# Interface variants of a minibinder against a DUF721 domain-containing protein

The target is a DUF721 domain-containing protein from Moraxella lincolnii.

Target sequence: MSFENNLMNFMKKTPNHLGDYSDKTRIGSSAVSGHLGDTYRKLQKATLEIRQILAQWQPNSILEQLYVVNIKDDALTLSVKSHTAANHLRYQQHQLIDILNDHVRHHGNSQTLTFKQLNSLRFVVVDLSRP

Starting binder sequence: GPTTLEQSRALARRLRRIRREYGPAGRMTPEVRAELDKLLFLLGILLAREPDPERRFEEVMAD

Predicted starting complex, target first:
Amino acid sequence: MSFENNLMNFMKKTPNHLGDYSDKTRIGSSAVSGHLGDTYRKLQKATLEIRQILAQWQPNSILEQLYVVNIKDDALTLSVKSHTAANHLRYQQHQLIDILNDHVRHHGNSQTLTFKQLNSLRFVVVDLSRP
Amino acid sequence: GPTTLEQSRALARRLRRIRREYGPAGRMTPEVRAELDKLLFLLGILLAREPDPERRFEEVMAD
């Protein structure tokens, strides 16, 4: 089952009102969300790692809106909630890559890291404040 | 199966519903914020697969 199909099944189980959708005891959810669950958990782990690594260089207002939405080869795609945040981070892109790559070098024998040496960062803006 | 665009539109509809219902007047509780953040994260994952993620985001949020 493809990632996209698993995501659609995950969305069908999300309540129309704000209930706790993370309830793992829903019928069929673990079997249906196997691939989606793995991808979501990996990117969630990567998000936490990136926020922790960057904590010394970025304010919490940037970190709390920052998510890792793709890891492919030597590129990391990050989402943020505003164009202001995206522009702020893009301006520092070279420095951010150096910081992340320094972390990888110092922990390179640890298989808990979700990413390797990076050559590029990509930014996606998901700004809910605009129509 | 459903296309990436169909999935993105479904997520966008839910995001707009939450924003409409809870955004005004400070009704954005920690629980609402957590759900919104989860949906945005999932939408971002789908959009990252697009050739032009920001264009697609604007498209699905305009519906």

All structures and outcomes described here are model predictions, and none has been tested by experiment.

## The central helix and its neighbours

As a variant of the starting design, R49N is predicted to be a far weaker binder. Arg49, on the binder's central helix 2, lies against target Phe3 and forms a salt bridge with target Glu4. The shorter, neutral asparagine cannot form that bridge, which may contribute, although the variant has no reliably modelled position on the target.

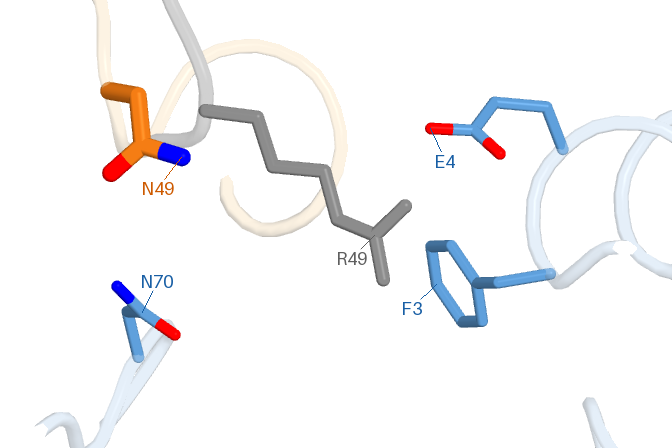
R49N laid onto the earlier pose near target Phe3, Glu4 and Asn70, with the old side chain gray, the new one orange and target residues blue. The close-ups each come from a single predicted structure, whose polar contacts are dashed; some don't hold up in repeat predictions, and the text doesn't count them.

Relative to the starting design, Y22W+G44W seems, in the model, to strongly disfavor complex formation. Binder Tyr22 originally grazes target Leu18, and Gly44 grazes target Val69; the variant finds no definite placement. A tryptophan replacing glycine could crowd the target strand, but the edits are not tested separately.

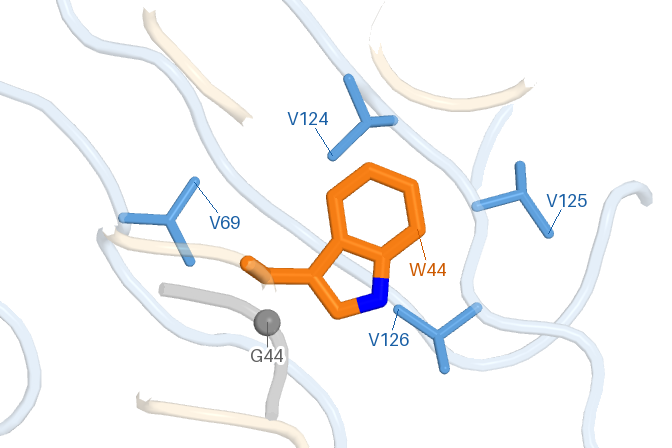
G44W with target Val69, Val124, Val125 and Val126.

There is reason to expect that L42E+F57Y makes binding much weaker. Binder Leu42 rests on target Tyr40, and Phe57 on target Val126 and Asp127. Adding a charge and a hydroxyl to these largely nonpolar contacts is plausibly costly, though no dependable structure shows which matters.

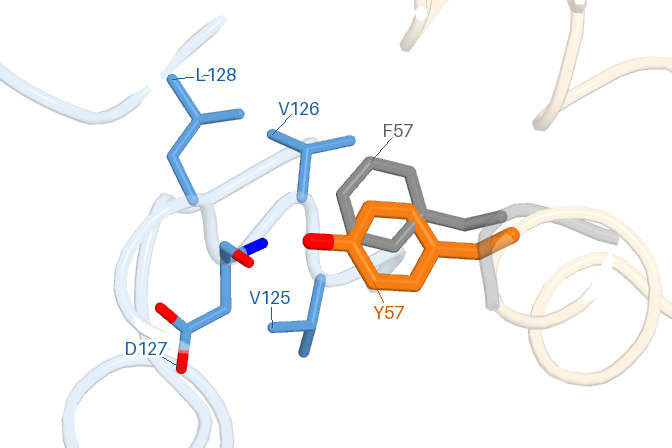
F57Y laid onto the earlier pose, with target Val125 to Leu128.

Modeling suggests that, upon E54Y, the binder loses much of its affinity. Glu54, on helix 3, pairs with target Arg90 and touches target Val125. Tyrosine removes the charge and leaves the binding mode uncertain, suggesting that an acidic residue suits this site.

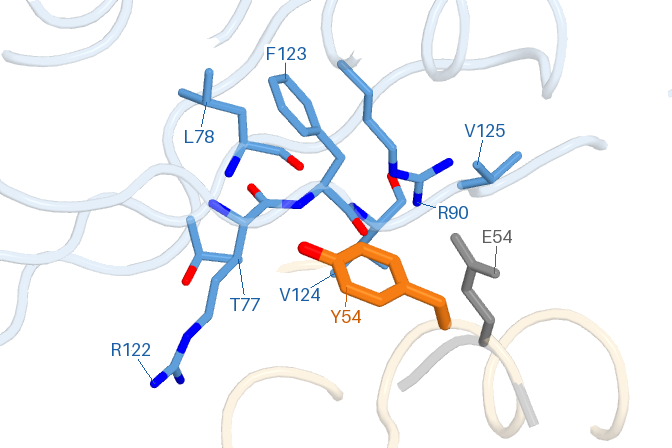
E54Y laid onto the earlier pose, with target Arg90, Arg122, Val124 and Val125.

Provided R17S is present, the binder's hold is predicted to tighten. Neither arginine nor serine at this helix 1 position makes a lasting target contact, so direct contacts do not explain the gain. The binder shifts on the target, and R17S is carried forward in the best design so far.

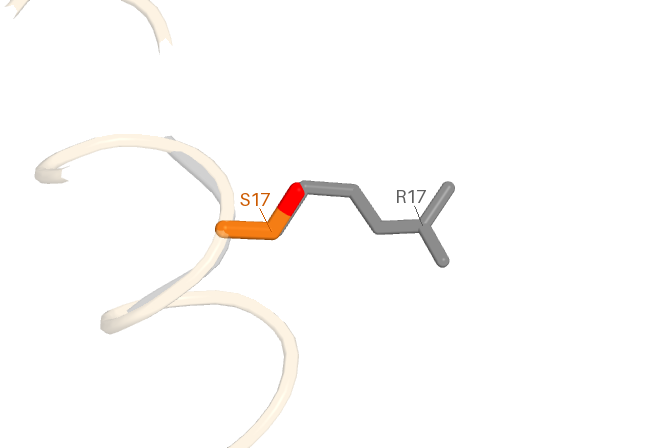
R17S, with the old binder laid onto the new pose and no target residue near enough to draw.

## The binder's ends and the target's strands

Were the binder to take on P2Y+E54V, the expected result would be a large loss of binding. In the shifted pose, binder Pro2 sits against target Phe3 and Glu54 against target Val125; the variant cannot be placed with confidence. Replacing Glu54 again accompanies a loss, but its salt bridge is already absent here, and P2Y may share responsibility.

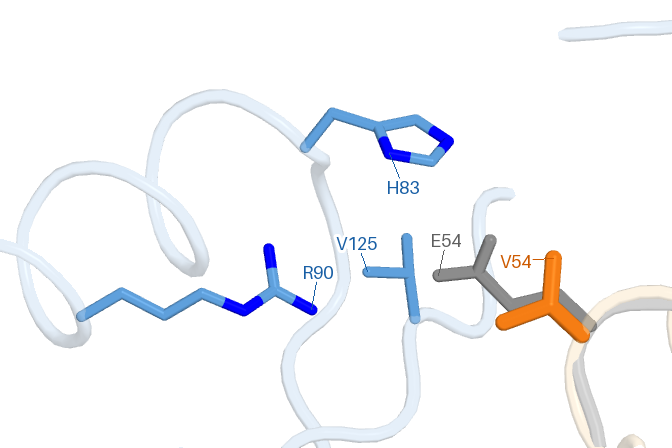
E54V laid onto the earlier pose, with target His83, Arg90 and Val125.

As a variant of the best design so far, A48Y is a far weaker binder in the model. The methyl group of binder Ala48 fits against target strand residues Val69 and Thr77. No convincing complex forms with tyrosine, probably because its ring needs more room than this contact offers.

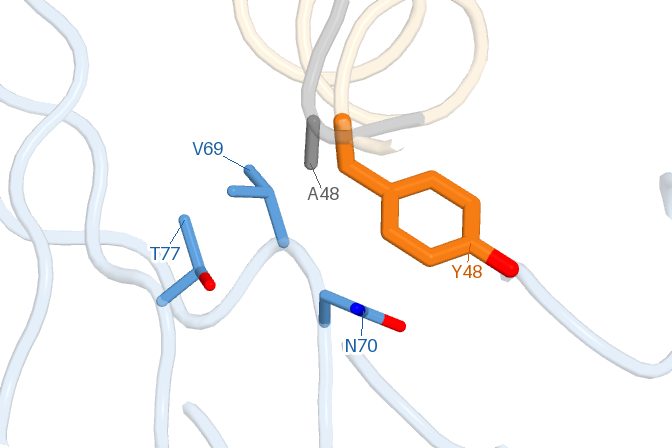
A48Y laid onto the earlier pose, with target Val69, Asn70 and Thr77.

Relative to the best design so far, P2I seems to leave predicted complex formation about the same. Isoleucine in the binder's N-terminal loop meets target Phe3 as proline does, so either nonpolar side chain appears adequate. The edit is not kept.

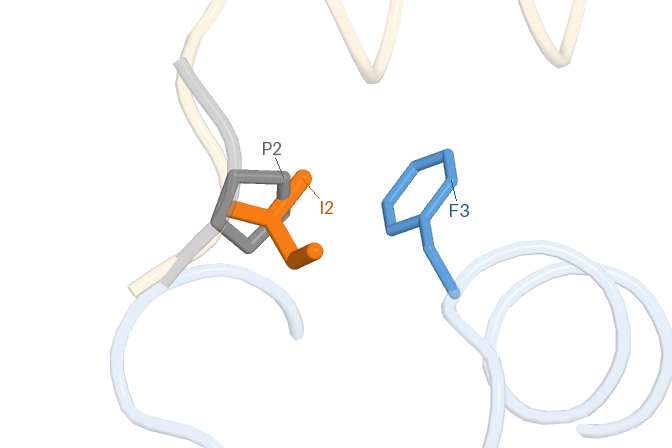
P2I beside target Phe3.

There is reason to expect that M61F makes binding weaker. Binder Met61, on helix 3, only brushes target Leu128, whereas phenylalanine presses against it, and binder Glu58 gains a salt bridge with target Arg130. These added contacts do not account for the decline, and methionine stays.

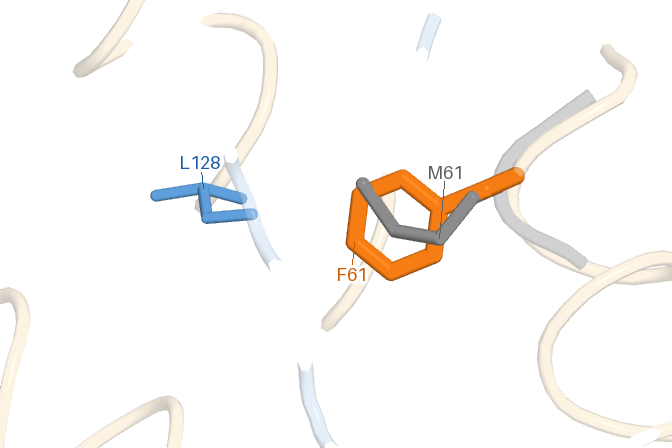
M61F beside target Leu128.

## The face of helix 2

Modeling suggests that, upon D37W, the binder's affinity drops sharply. Binder Asp37 forms a salt bridge with Lys81 in a target loop. Tryptophan offers bulk without charge and yields no trustworthy pose, consistent with the ion pair helping to locate helix 2.

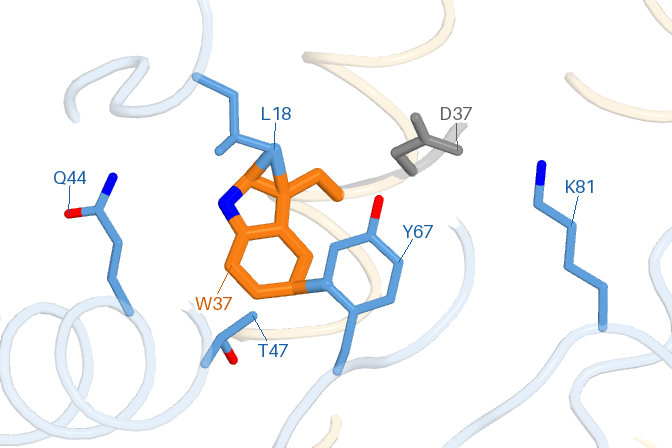
D37W with target Gln44, Thr47, Tyr67 and Lys81.

Provided A34R+I45F is present, the binder's hold is expected to loosen greatly. Binder Ala34 only skims target Asn16, while Ile45 nestles among target Tyr40, Leu43 and Val69, where a helix meets a strand. The variant's placement is unresolved; a rigid ring may fit this hollow poorly, but A34R could also contribute.

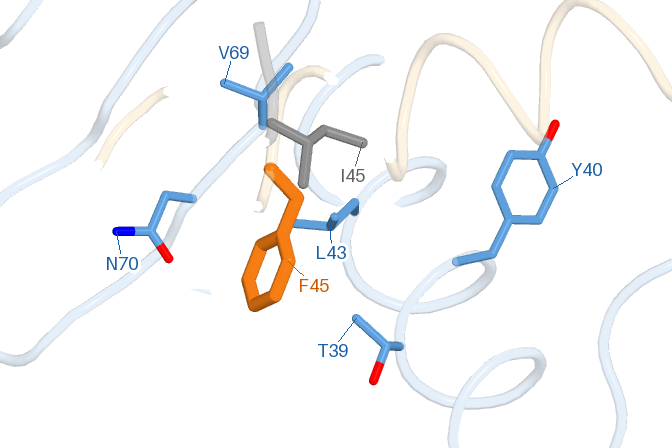
I45F with target Tyr40, Leu43 and Val69.

Were the binder to take on R49N+M61L, the computed result would be a large loss of binding. Binder Arg49 has no persistent contact in the current pose, and Asn49 just reaches target Asn70. Leu61 keeps methionine's light touch on target Leu128 and also grazes target Arg130. As the binder shifts, its Leu43 replaces Leu40 against target Val126, and its Phe57 meets target Leu128. R49N thus accompanies a loss even with no salt bridge to break, so that bridge may not fully explain the first trial.

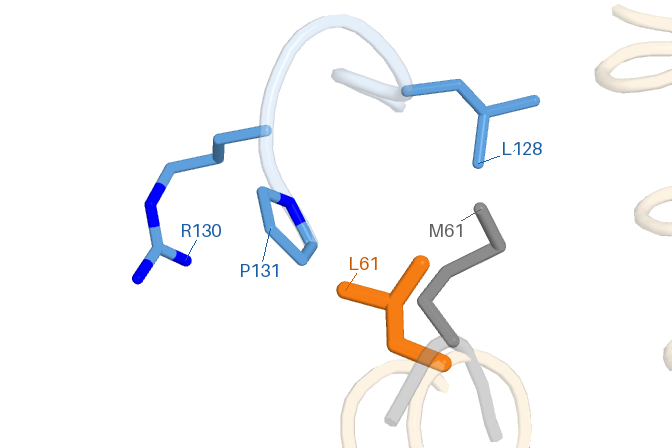
M61L with target Leu128, Arg130 and Pro131.

As a variant of the best design so far, A34S+L42A is predicted to bind far more weakly. Binder Leu42 contacts target Phe10, Leu36 and Tyr40, whereas alanine scarcely reaches Tyr40, and Ser34 loses the marginal contact with target Asn16. The binder moves, bringing its Pro53 against target Arg122. Lost hydrophobic packing is the likeliest cause and would also fit L42E, though neither leucine edit is tested alone.

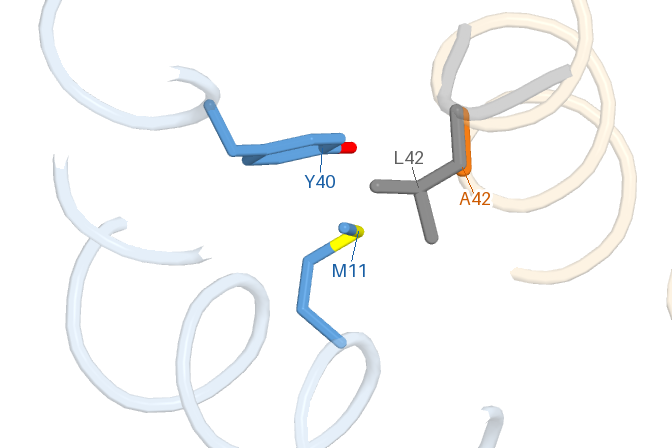
L42A with target Met11 and Tyr40, the old binder laid onto the new pose.

Relative to the best design so far, Q7W+I45Y seems to strongly disfavor the modelled complex. Binder Gln7 lies against target Phe3, and Ile45 against target Tyr40, Leu43 and Val69; with both enlarged, no clear arrangement emerges. This again suggests that position 45 accommodates aromatic rings poorly, although Q7W cannot be excluded.

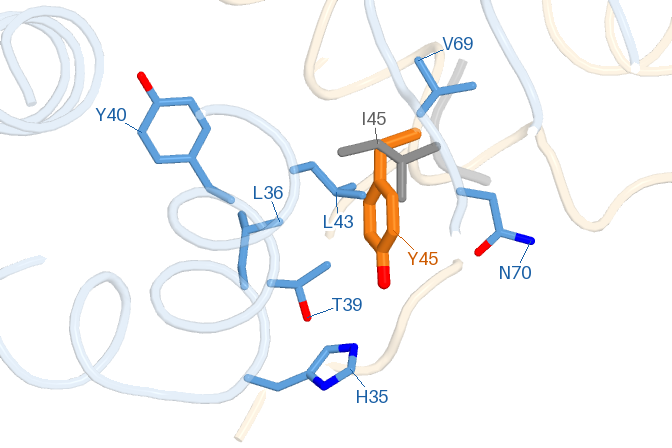
I45Y with target Leu36, Tyr40, Leu43 and Val69.

## Around target Leu128, Lys81 and Val69

There is reason to expect that L15A+L40I makes binding stronger. Binder position 15 only grazes target Leu128 as either residue, while Ile40 keeps leucine's contacts with target Val126 and Leu128 and adds target Lys81. The pose adjusts so that binder Arg19 and Phe57 rest on target Leu128 and binder Leu43 on target Val126, although Arg19 gives up a hydrogen bond to the backbone of target Arg130. Closer nonpolar packing plausibly explains the gain, which cannot be assigned to either edit alone. Both are carried forward with R17S.

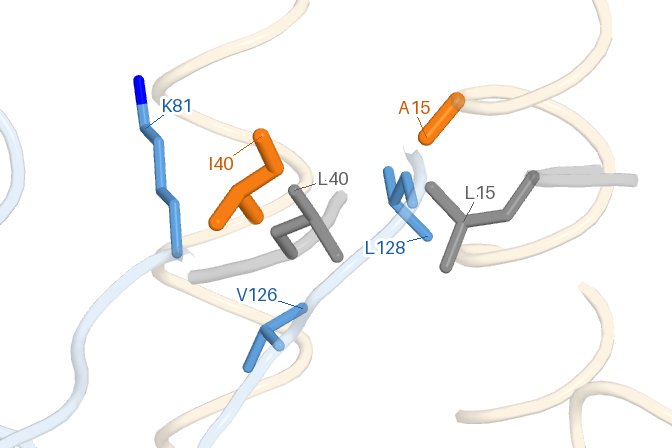
L40I and L15A with target Lys81, Val126 and Leu128.

Modeling suggests that, upon M61P, the binder loses a great deal of affinity. Binder Met61 now lies against target Leu128, and proline keeps no stable contact. In the altered pose, binder Pro53 leaves target Val124, and Phe57 leaves target Val126 and Asp127. Proline lacks a backbone amide hydrogen and may distort the end of helix 3, spreading the damage beyond its own site.

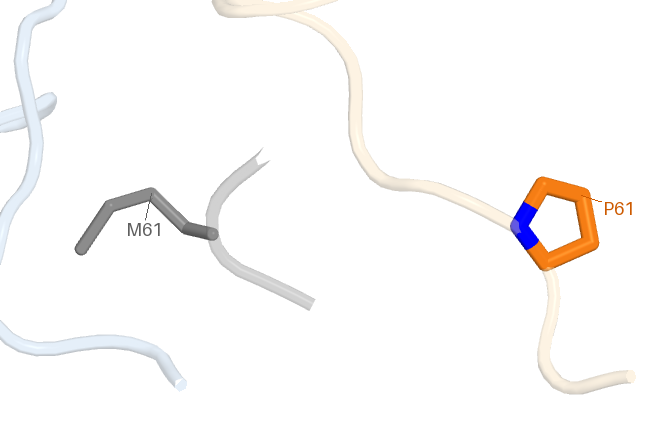
M61P, with the old binder laid onto the new pose and no target residue near enough to draw.

Provided D37V is present, the binder's hold is predicted to loosen markedly. The salt bridge with target Lys81 disappears, and the binder adopts a different pose with Val37 against target Gly19. Since both a large and a small uncharged replacement fare badly, the carboxylate is probably what matters.

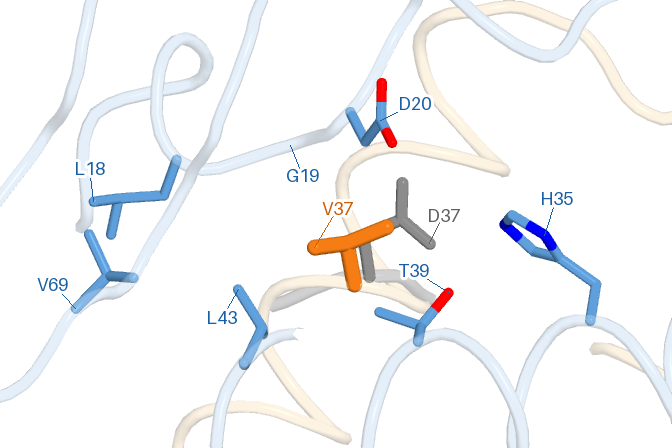
D37V with target Leu18, Gly19 and Asp20, the old binder laid onto the new pose.

Were the binder to take on R19L+I45V, the expected result would be a large loss of binding. Binder Leu19 still touches target Leu128 but cannot make arginine's hydrogen bond to its backbone. Val45, one carbon smaller than isoleucine, retains target Val69 but loses target Tyr40 and Leu43 as the pose shifts. Either loss could be responsible, and neither edit is kept.

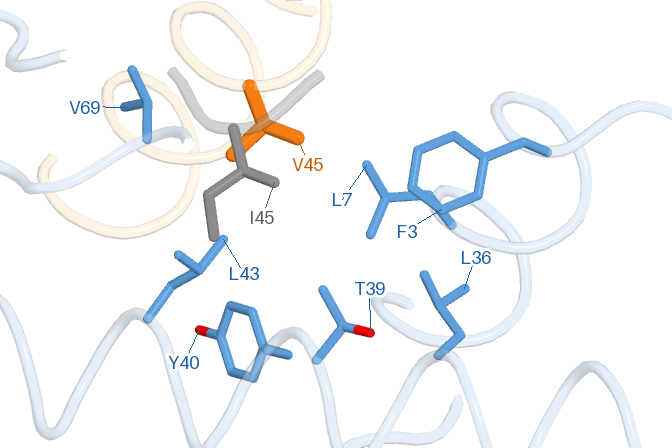
I45V with target Tyr40, Leu43 and Val69.

## The interface as a whole

The best design overall carries L15A+R17S+L40I. It is predicted to bind far better than the starting design, and its interface is modelled with confidence.

Final binder sequence: GPTTLEQSRALARRARSIRREYGPAGRMTPEVRAELDKLIFLLGILLAREPDPERRFEEVMAD

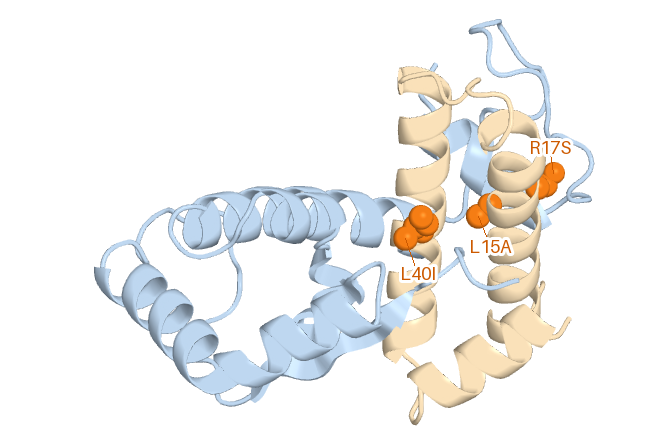
The final complex, with the target pale blue, the binder pale orange and the side chains changed by L15A+R17S+L40I as orange spheres.

The predictions favor a closely fitted hydrophobic face on binder helix 2. Its Phe41, Leu42 and Ile45 cover the target patch formed by Leu36, Tyr40, Leu43, Tyr67 and Val69. Phe41 is never varied, and the preferences for leucine at 42 and isoleucine at 45 rest on paired edits. Single edits support an aspartate at binder position 37, facing target Lys81, and a small residue at 48, facing target Val69.

Along the target's C-terminal strand and loop, the predictions favor nonpolar packing from binder Ile40, Leu43, Leu47, Pro53, Phe57 and Met61. Binder Arg19 adds a hydrogen bond to the backbone of target Leu128, and Glu58 pairs with target Arg130. Serine is preferred to arginine at binder position 17, and Arg49 and Glu54 appear worth keeping, although the final contacts explain none of these preferences.

The predictions argue against removing the binder's charge at 37, shortening or charging Leu42, shrinking Ile45, placing aromatic rings at 44, 45 or 48, and putting proline or phenylalanine at 61. As M61F shows, added contacts alone do not ensure stronger predicted binding.